Design review of an antibody Fv against Rhizobium ClpS

The target was the ATP-dependent Clp protease adapter protein ClpS from Rhizobium.

Target sequence: MGSKDGALKPKTATKPRLKRPRLYKVILVNDDYTPREFVILVLRAVFRMSEETGYRVMMTAHKLGTCVVVVCARDIAETKASEATDLAKDAGFPLMFTTEPEE

Starting heavy (HC) and light (LC) chains, each numbered sequentially: VH: DVQLVESGGGLVQPGGSRKLSCSASGFTFRTKYMHWVRQAPEKGLEWVAYILPRGGTTYYADTVKGRFTISRDDPKNTLFLQMTSLRSEDTAMYYCVRNDAKYGGGYLAFWGQGTTLTVSS VL: DIVMTQATSSVPVTPGESVSISCRSSKSLVLSNGETFLYWFLQRPGQSPQLLIYRVSNRASGVPDRFSGSGSGTAFTLTISRLEAEDVGVYYCMQWNFTSATFGAGTKLELK

Modelled complex:
């Protein structure tokens, strides 16, 4: 029995929902080799951080082992993680940035 | 065979402007840290500026901040130094210099032959 | 604002002797990773500078083993054993801190 009339709840006249992109974390991984001054240089150069913000991120990774640097779309996260890691490699340091999904 | 060839020097009046160029070959330019270093006549070496790979962040010696701009054109393998408000103390041989990761933070490993800038009335 | 001091501006030398060149910094150059970013360059007459020593004591590619670097903290030495005539020129120390480089004023080795 499913008589429906104008008493049905109004259908939402919505546009198709845009699919939210799955977001990814870019993660700074601490190491005991890379100088703190260089870590801050990378955070400023690739992630456009102020010196103050870069210091806080670097110190968090130093204290906790890792720090989330930014959350963004997958392609951007992977590109920035790769650029930052390559910048360190090009300077001869083992500094690493990784990505993982934000849950 | 790493090659760095500077150009654009010459005679300029005080207060004038000049843009130096450095043409790079024999390596992947876009991944390298690049510097300018200068040497006044009969004087020592002075670091001027550097630029990170991929048009990145720039750094300057205090003596040139606000007057000089380092830049790079990675598709053309070219490094630049735009100089303004030139002074007599800017008279020097200007060297284009590249880092080498092989030396582990070993900066200034490869040097060009230099181009001479003379700032004189 | 690190100052690099090479107190000796010129040293007359004779081939075959051993020569030491000193460099001091106004602050310790030891970084958080224990490394010291102190470099030595040679500029021979009429030539561009050449990297000799990186990170205090490591010879750059192609540099003969008669060149050795030593030191720590604020005091550094470049030693040339059995000096050859081609070793004349101006020797510069340099520190690097990732935002700037600073050279010493140079020490000239010249034949007696």
């Amino acid at each position: 029995m499913g008589s429906k009339d104008g008493a049905l709840k109004p259908k939402t006249a919505t546009k198709p929902r845009l699919k939210r992109p799955r977001l990814y974390k870019v993660i700074l991984v601490n190491d005991d080799y890379t100088p703190r001054e260089f870590v801050i240089l990378v955070l400023r150069a690739v992630f456009r951080m102020s010196e103050e913000t870069g210091y806080r991120v670097m110190m968090t990774a130093h204290k906790l082992g890792t720090c989330v640097v930014v959350v963004c779309a997958r392609d951007i996260a992977e590109t920035k993680a790769s650029e930052a890691t390559d910048l360190a490699k090009d300077a001869g340091f083992p500094l690493m940035f990784t990505t993982e999904p934000e849950e | 065979d790493v090659q760095l060839v500077e150009s654009g020097g010459g005679l300029v009046q005080p207060g004038g402007s000049r843009k130096l160029s450095c043409s790079a070959s024999g390596f992947t330019f876009r991944t390298k840290y690049m510097h300018w270093v200068r040497q006044a006549p009969e004087k020592g070496l002075e670091w001027v500026a550097y630029i990170l790979p991929r048009g990145g962040t720039t750094y300057y010696a205090d003596t040139v901040k606000g007057r000089f701009t380092i830049s790079r054109d990675d598709p053309k393998n070219t490094l630049f130094l735009q100089m303004t408000s030139l002074r007599s103390e800017d008279t020097a041989m200007y060297y284009c210099v590249r880092n080498d990761a092989k030396y582990g933070g070993g900066y200034l490993a490869f040097w060009g032959q230099g181009t001479t800038l003379t700032v004189s009335s | 604002d690190i100052v690099m001091t090479q107190a000796t501006s010129s040293v007359p030398v004779t081939p075959g002797e051993s020569v030491s060149i000193s460099c001091r910094s106004s602050k310790s150059l030891v970084l958080s990773n224990g490394e010291t970013f102190l470099y030595w360059f040679l500029q021979r007459p009429g030539q561009s500078p050449q990297l000799l020593i990186y990170r205090v004591s490591n010879r750059a590619s192609g540099v003969p083993d008669r060149f050795s670097g030593s030191g720590s903290g604020t005091a550094f030495t470049l030693t040339i054993s059995r000096l050859e005539a081609e070793d004349v020129g101006v020797y510069y120390c340099m520190q690097w801190n990732f935002t700037s480089a600073t050279f010493g004023a140079g020490t000239k080795l010249e034949l007696k």

All structures and effects reported here came from computational prediction, and none was measured.

The first mutant was HC T57I+G105R+Y107H. HC T57 had rested on target A45, HC G105 had made a backbone hydrogen bond with target A91, and HC Y107 had no steady contact. Predicted association was disfavored relative to the starting sequence, which remained the working design. The isoleucine added target R44, and the arginine kept the backbone bond while reaching target F93. These extra contacts did not explain the decline.

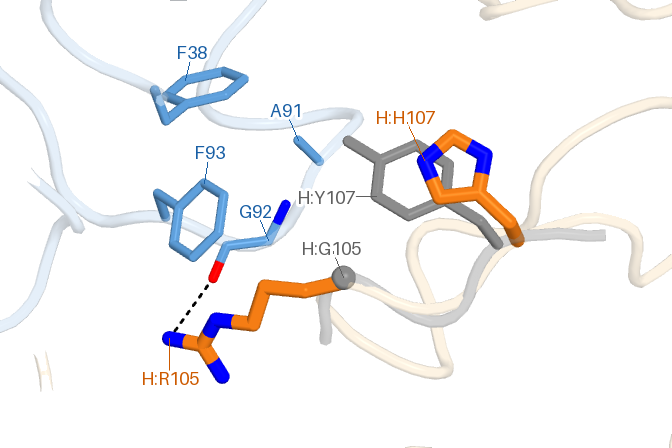
HC G105R and Y107H beside target F38, A91, G92 and F93, with old side chains gray, new ones orange and target residues blue. In every panel, a dashed line is a polar contact in that particular model; the text follows the consensus of the predictions, so the two can differ.

HC T57P+G104S with LC L31Y replaced the threonine on target A45, a glycine grazing target A91, and a leucine lying against target P35 and E37. The modelled grip loosened. The serine gained a backbone hydrogen bond with target G92, but the tyrosine touched only E37. Losing the leucine's fit against P35 may have contributed, although no mutation was isolated.

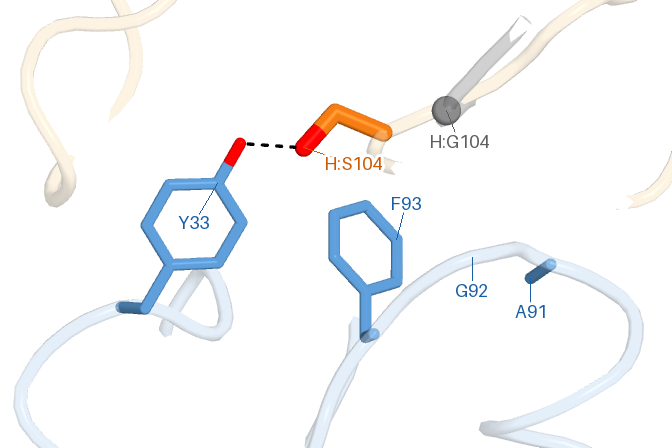
HC G104S near target Y33, A91, G92 and F93.

HC Y33L replaced a CDR-H1 ring that lay against target L87, D90 and A91 and hydrogen-bonded to the L87 backbone. Predicted binding trailed that of the working design. The leucine only brushed D90, suggesting that a shorter, branched side chain could not cover this stretch of helix.

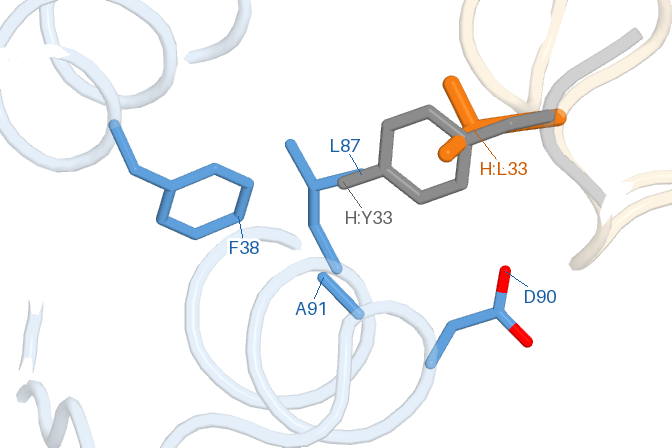
HC Y33L with target F38, L87, D90 and A91.

LC F98D changed the CDR-L3 residue nestled among target P35, E37, F38 and F93. Binding was expected to decrease sharply, and the complex could not be modelled reliably. The likely cause was a carboxylate placed in a mostly nonpolar patch, next to the like charge of E37.

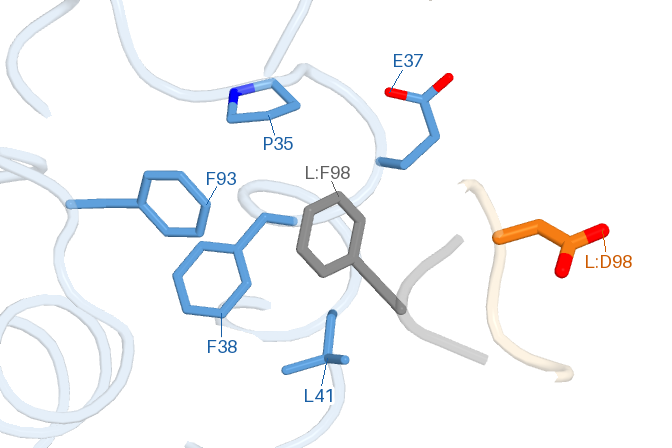
LC F98D overlaid on the earlier design's pose, among target P35, E37, F38, L41 and F93.

HC P53L+T57D+G105L altered the residues touching target L87, A45 and A91, respectively. The combination was computed to be highly unfavorable for binding and gave no dependable pose. Replacing a proline and a glycine may have reshaped two loops at once, but the responsible mutation remained unknown.

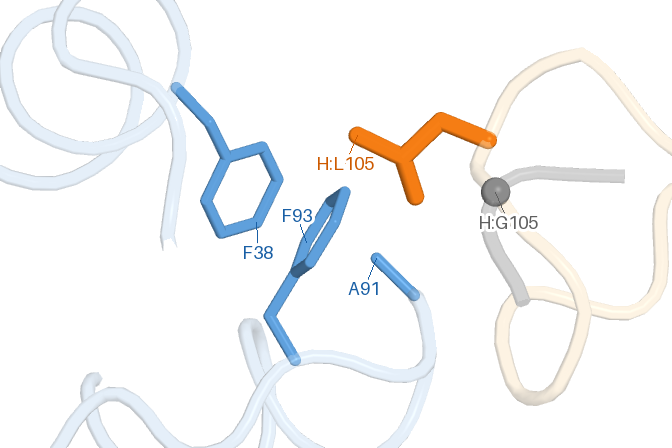
HC G105L overlaid on the earlier design's pose, near target F38, A91 and F93.

LC S100P changed a CDR-L3 residue with no consistent target contact. Predicted association was strongly disfavored relative to the working design, and the binder's placement became uncertain. Proline restricts the backbone and lacks an amide hydrogen, so it may have distorted the loop presenting LC F98.

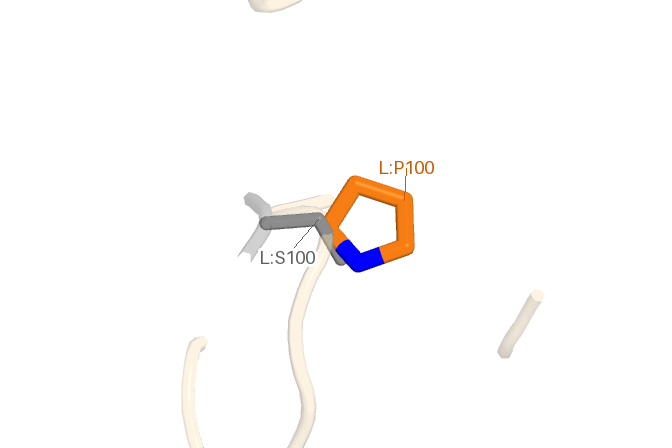
LC S100P overlaid on the earlier design's pose, with no target residue close enough to draw.

HC Y50W+Y107R with LC F98L replaced a tyrosine skimming target L41, another without steady contact, and the phenylalanine in the nonpolar patch. The modelled grip stayed about as it was, and the mutations were not kept. The tryptophan settled against L41, while the leucine held target P35, E37 and F38 but lost F93. A gain may have offset a loss, or each change may simply have been tolerated.

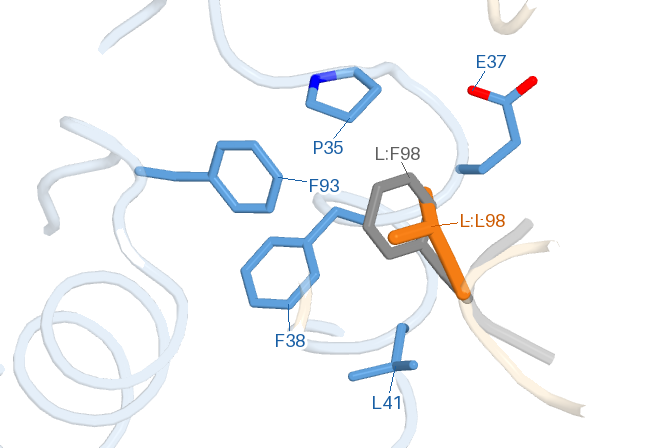
LC F98L with target P35, E37, F38, L41 and F93.

HC L52I with LC E35L+F98Y changed a leucine touching target L41 and L87, a glutamate without steady contact, and the same phenylalanine. Predicted binding fell far behind that of the working design, with no trustworthy pose. An earlier branch at HC 52 or a hydroxyl in the nonpolar patch could have spoiled the fit, but the three effects could not be separated.

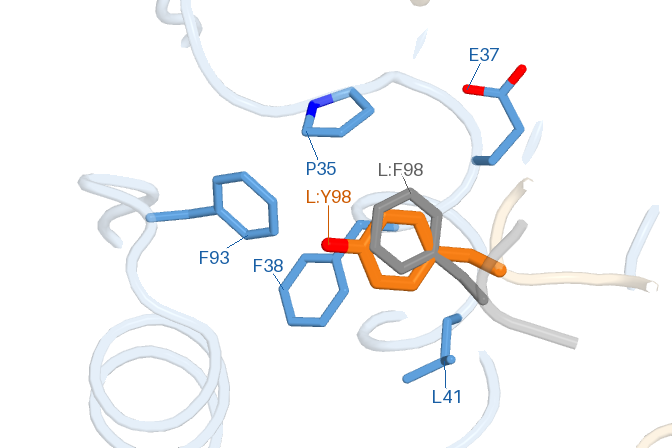
LC F98Y with target P35, E37, F38, L41 and F93.

HC T57E changed only the CDR-H2 threonine on target A45. Binding was expected to increase, and this mutant became the working design. The glutamate still rested on A45, so direct contacts did not explain the gain. Target R44 and R48 lay nearby, and their positive charge plausibly suited a long acidic side chain.

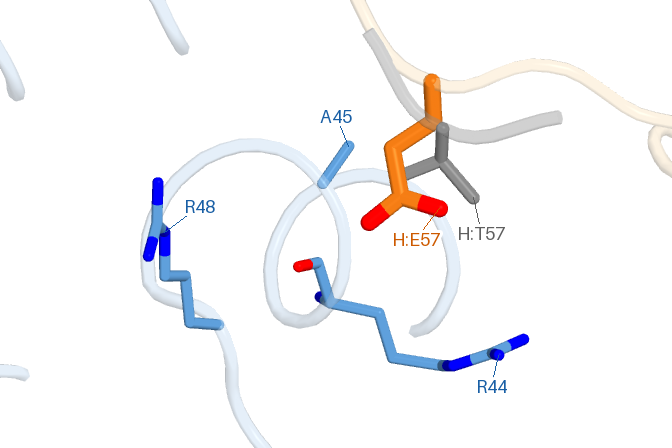
HC T57E near target R44, A45 and R48.

HC T31N+A101I with LC N33L replaced a threonine grazing target D90, an alanine against target A91, and an asparagine that touched target Y33 and P35 and hydrogen-bonded to the Y33 backbone. The combination was predicted to be very unfavorable for binding. The leucine spread across target D32 through P35 without that bond, and HC Y33 lost its hold on target L87 and D90. The bulkier residues may have shifted the binder, trading useful contacts for poorer ones.

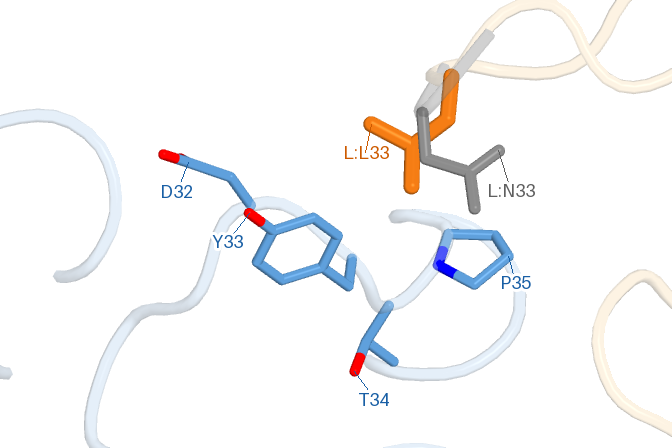
LC N33L along target D32, Y33, T34 and P35.

HC K102V changed a CDR-H3 lysine that had no stable target contact. Computed association was disfavored relative to the working design. The valine made only a glancing contact with target G92, which left the decline unexplained. Lost positive charge or altered loop shape were possibilities.

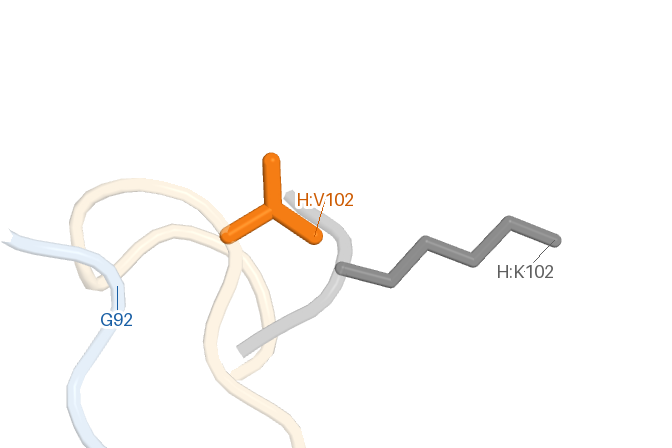
HC K102V near target G92.

HC R54Y replaced a CDR-H2 arginine that formed a salt bridge with target D86. The predicted grip loosened. The tyrosine lay against target E83, which in this setting apparently did not repay the lost charge pairing.

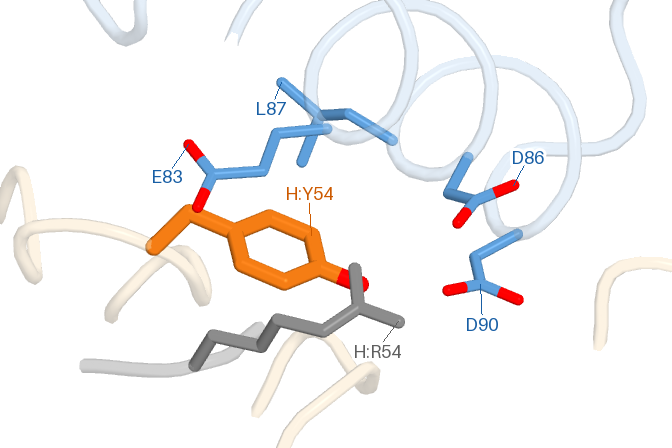
HC R54Y with target E83, D86, L87 and D90.

HC Y50H changed the CDR-H2 ring that lightly touched target L41. Modelled binding trailed that of the working design by a wide margin. The histidine made no steady target contact. So small a contact loss hardly accounted for the effect, but with tryptophan tolerated in an earlier combination, a large aromatic here may have supported the surrounding loops.

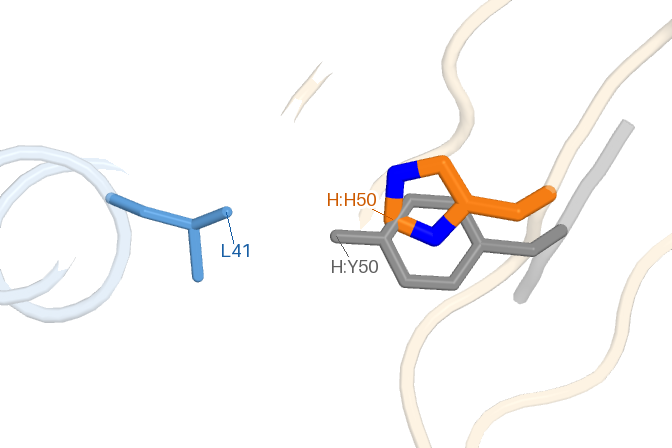
HC Y50H near target L41.

HC Y107I replaced a CDR-H3 tyrosine that, in the working design, just brushed target A91 and F93. Binding was expected to increase, and the mutation was carried forward with HC T57E. The isoleucine had no steady target contact, but HC N99 gained a hydrogen bond to the target D90 backbone. The benefit was probably indirect, through the way the loop settled.

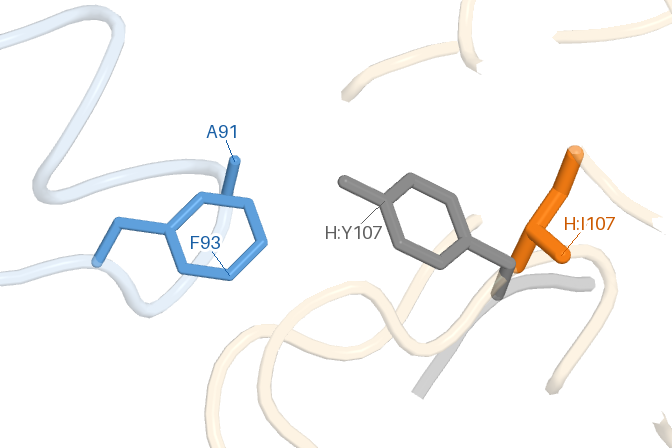
HC Y107I near target A91 and F93.

LC N33A shortened the CDR-L1 asparagine that bonded to the target Y33 backbone and touched P35. The change was computed to be unfavorable for binding. The alanine only skimmed target T34 and P35, and the new HC N99 bond disappeared too. Both alanine and the earlier leucine lacked the side-chain amide, suggesting that its hydrogen bond helped position this loop.

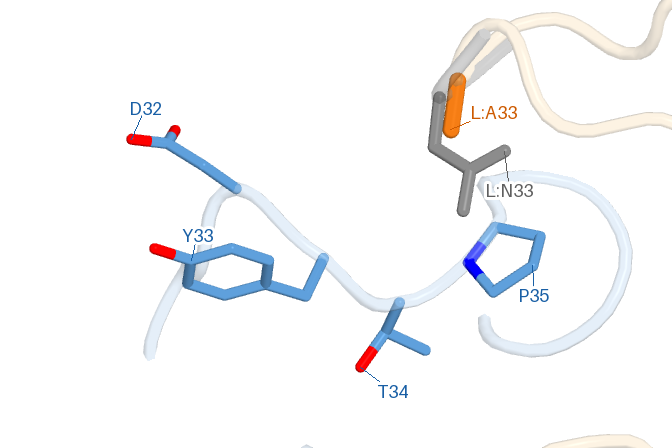
LC N33A with target D32, Y33, T34 and P35.

HC Y33F+R54Y+G55Y changed the tyrosine on target L87, D90 and A91, the arginine now paired with D90, and a glycine without steady contact. Predicted association was favored over the working design, and all three mutations were kept. HC F33 gave up the backbone hydrogen bond but retained the packing and added target F38. HC Y54 lay against target E83 and L87, while HC Y55 touched target V46 and E83 and hydrogen-bonded to E83. HC K32 took up a salt bridge with D90, and HC E57 lost one it had formed with target R48. Since HC R54Y alone had lowered predicted binding, the gain probably depended on its companions, perhaps through the adjacent rings forming a broader surface.

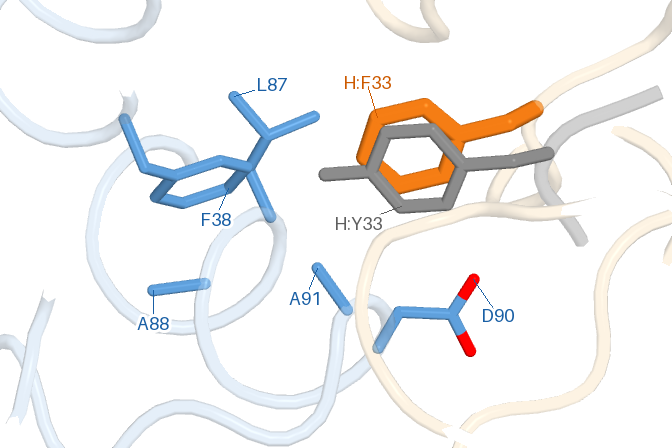
HC Y33F with target F38, L87, A88, D90 and A91.

HC Y54S then replaced the ring lying on target E83 and L87. The modelled grip loosened greatly. The serine scarcely reached E83, and a new hydrogen bond from HC Y55 to target K80 did not compensate. With the arginine gone, this position evidently needed a side chain large enough to cover the helix.

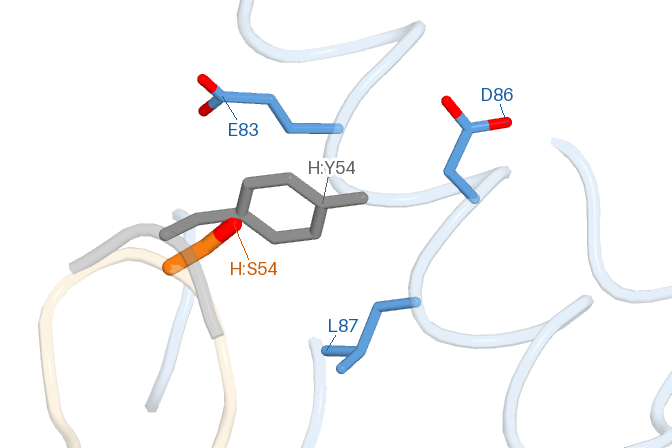
HC Y54S with target E83, D86 and L87.

LC S32T changed a CDR-L1 serine that touched target R36 and hydrogen-bonded to its backbone and to E37. Predicted binding resembled that of the working design, which was left unchanged. The threonine kept bonds to both residues and added packing on E37, though its backbone bond to E37 was lost. The shared hydroxyl probably did the essential work.

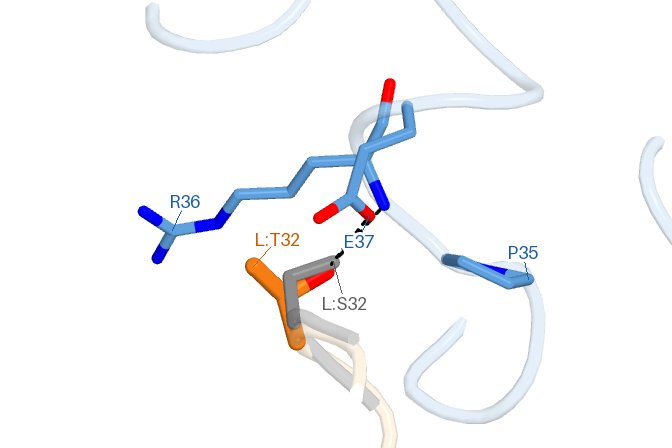
LC S32T with target P35, R36 and E37.

The best design overall carried HC Y33F+R54Y+G55Y+T57E+Y107I with the original LC. It had a confidently modelled interface and was predicted to bind far better than the starting design.

Final sequence: VH: DVQLVESGGGLVQPGGSRKLSCSASGFTFRTKFMHWVRQAPEKGLEWVAYILPYYGETYYADTVKGRFTISRDDPKNTLFLQMTSLRSEDTAMYYCVRNDAKYGGGILAFWGQGTTLTVSS VL: DIVMTQATSSVPVTPGESVSISCRSSKSLVLSNGETFLYWFLQRPGQSPQLLIYRVSNRASGVPDRFSGSGSGTAFTLTISRLEAEDVGVYYCMQWNFTSATFGAGTKLELK

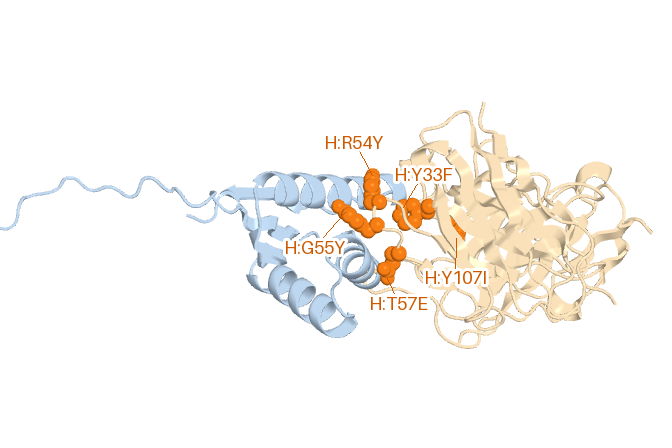
The whole final complex, with the target pale blue, the binder pale orange and side chains that differ from the start shown as orange spheres.

Against this target, the predictions favored aromatic coverage of the helical surface from E83 to A91. That meant a ring at HC 33 and, as part of the same combination, tyrosines at HC 54 and 55. HC L52 and P53 also lay against target L87, while HC K32 and N99 supplied polar partners for target D90. The models favored glutamate at HC 57 near the target's arginines, a large aromatic at HC 50, and isoleucine over tyrosine at HC 107.

On the light chain, they favored a hydrophobic residue at LC 98 for target P35, F38 and F93, asparagine at LC 33 for the target Y33 backbone, and a small hydroxyl side chain at LC 32 for target R36 and E37. They disfavored aspartate at LC 98, proline at LC 100, histidine at HC 50, valine at HC 102, leucine at HC 33 and serine at HC 54. Tyrosine at HC 54 was disfavored without its companion mutations, so the predictions supported keeping that group together.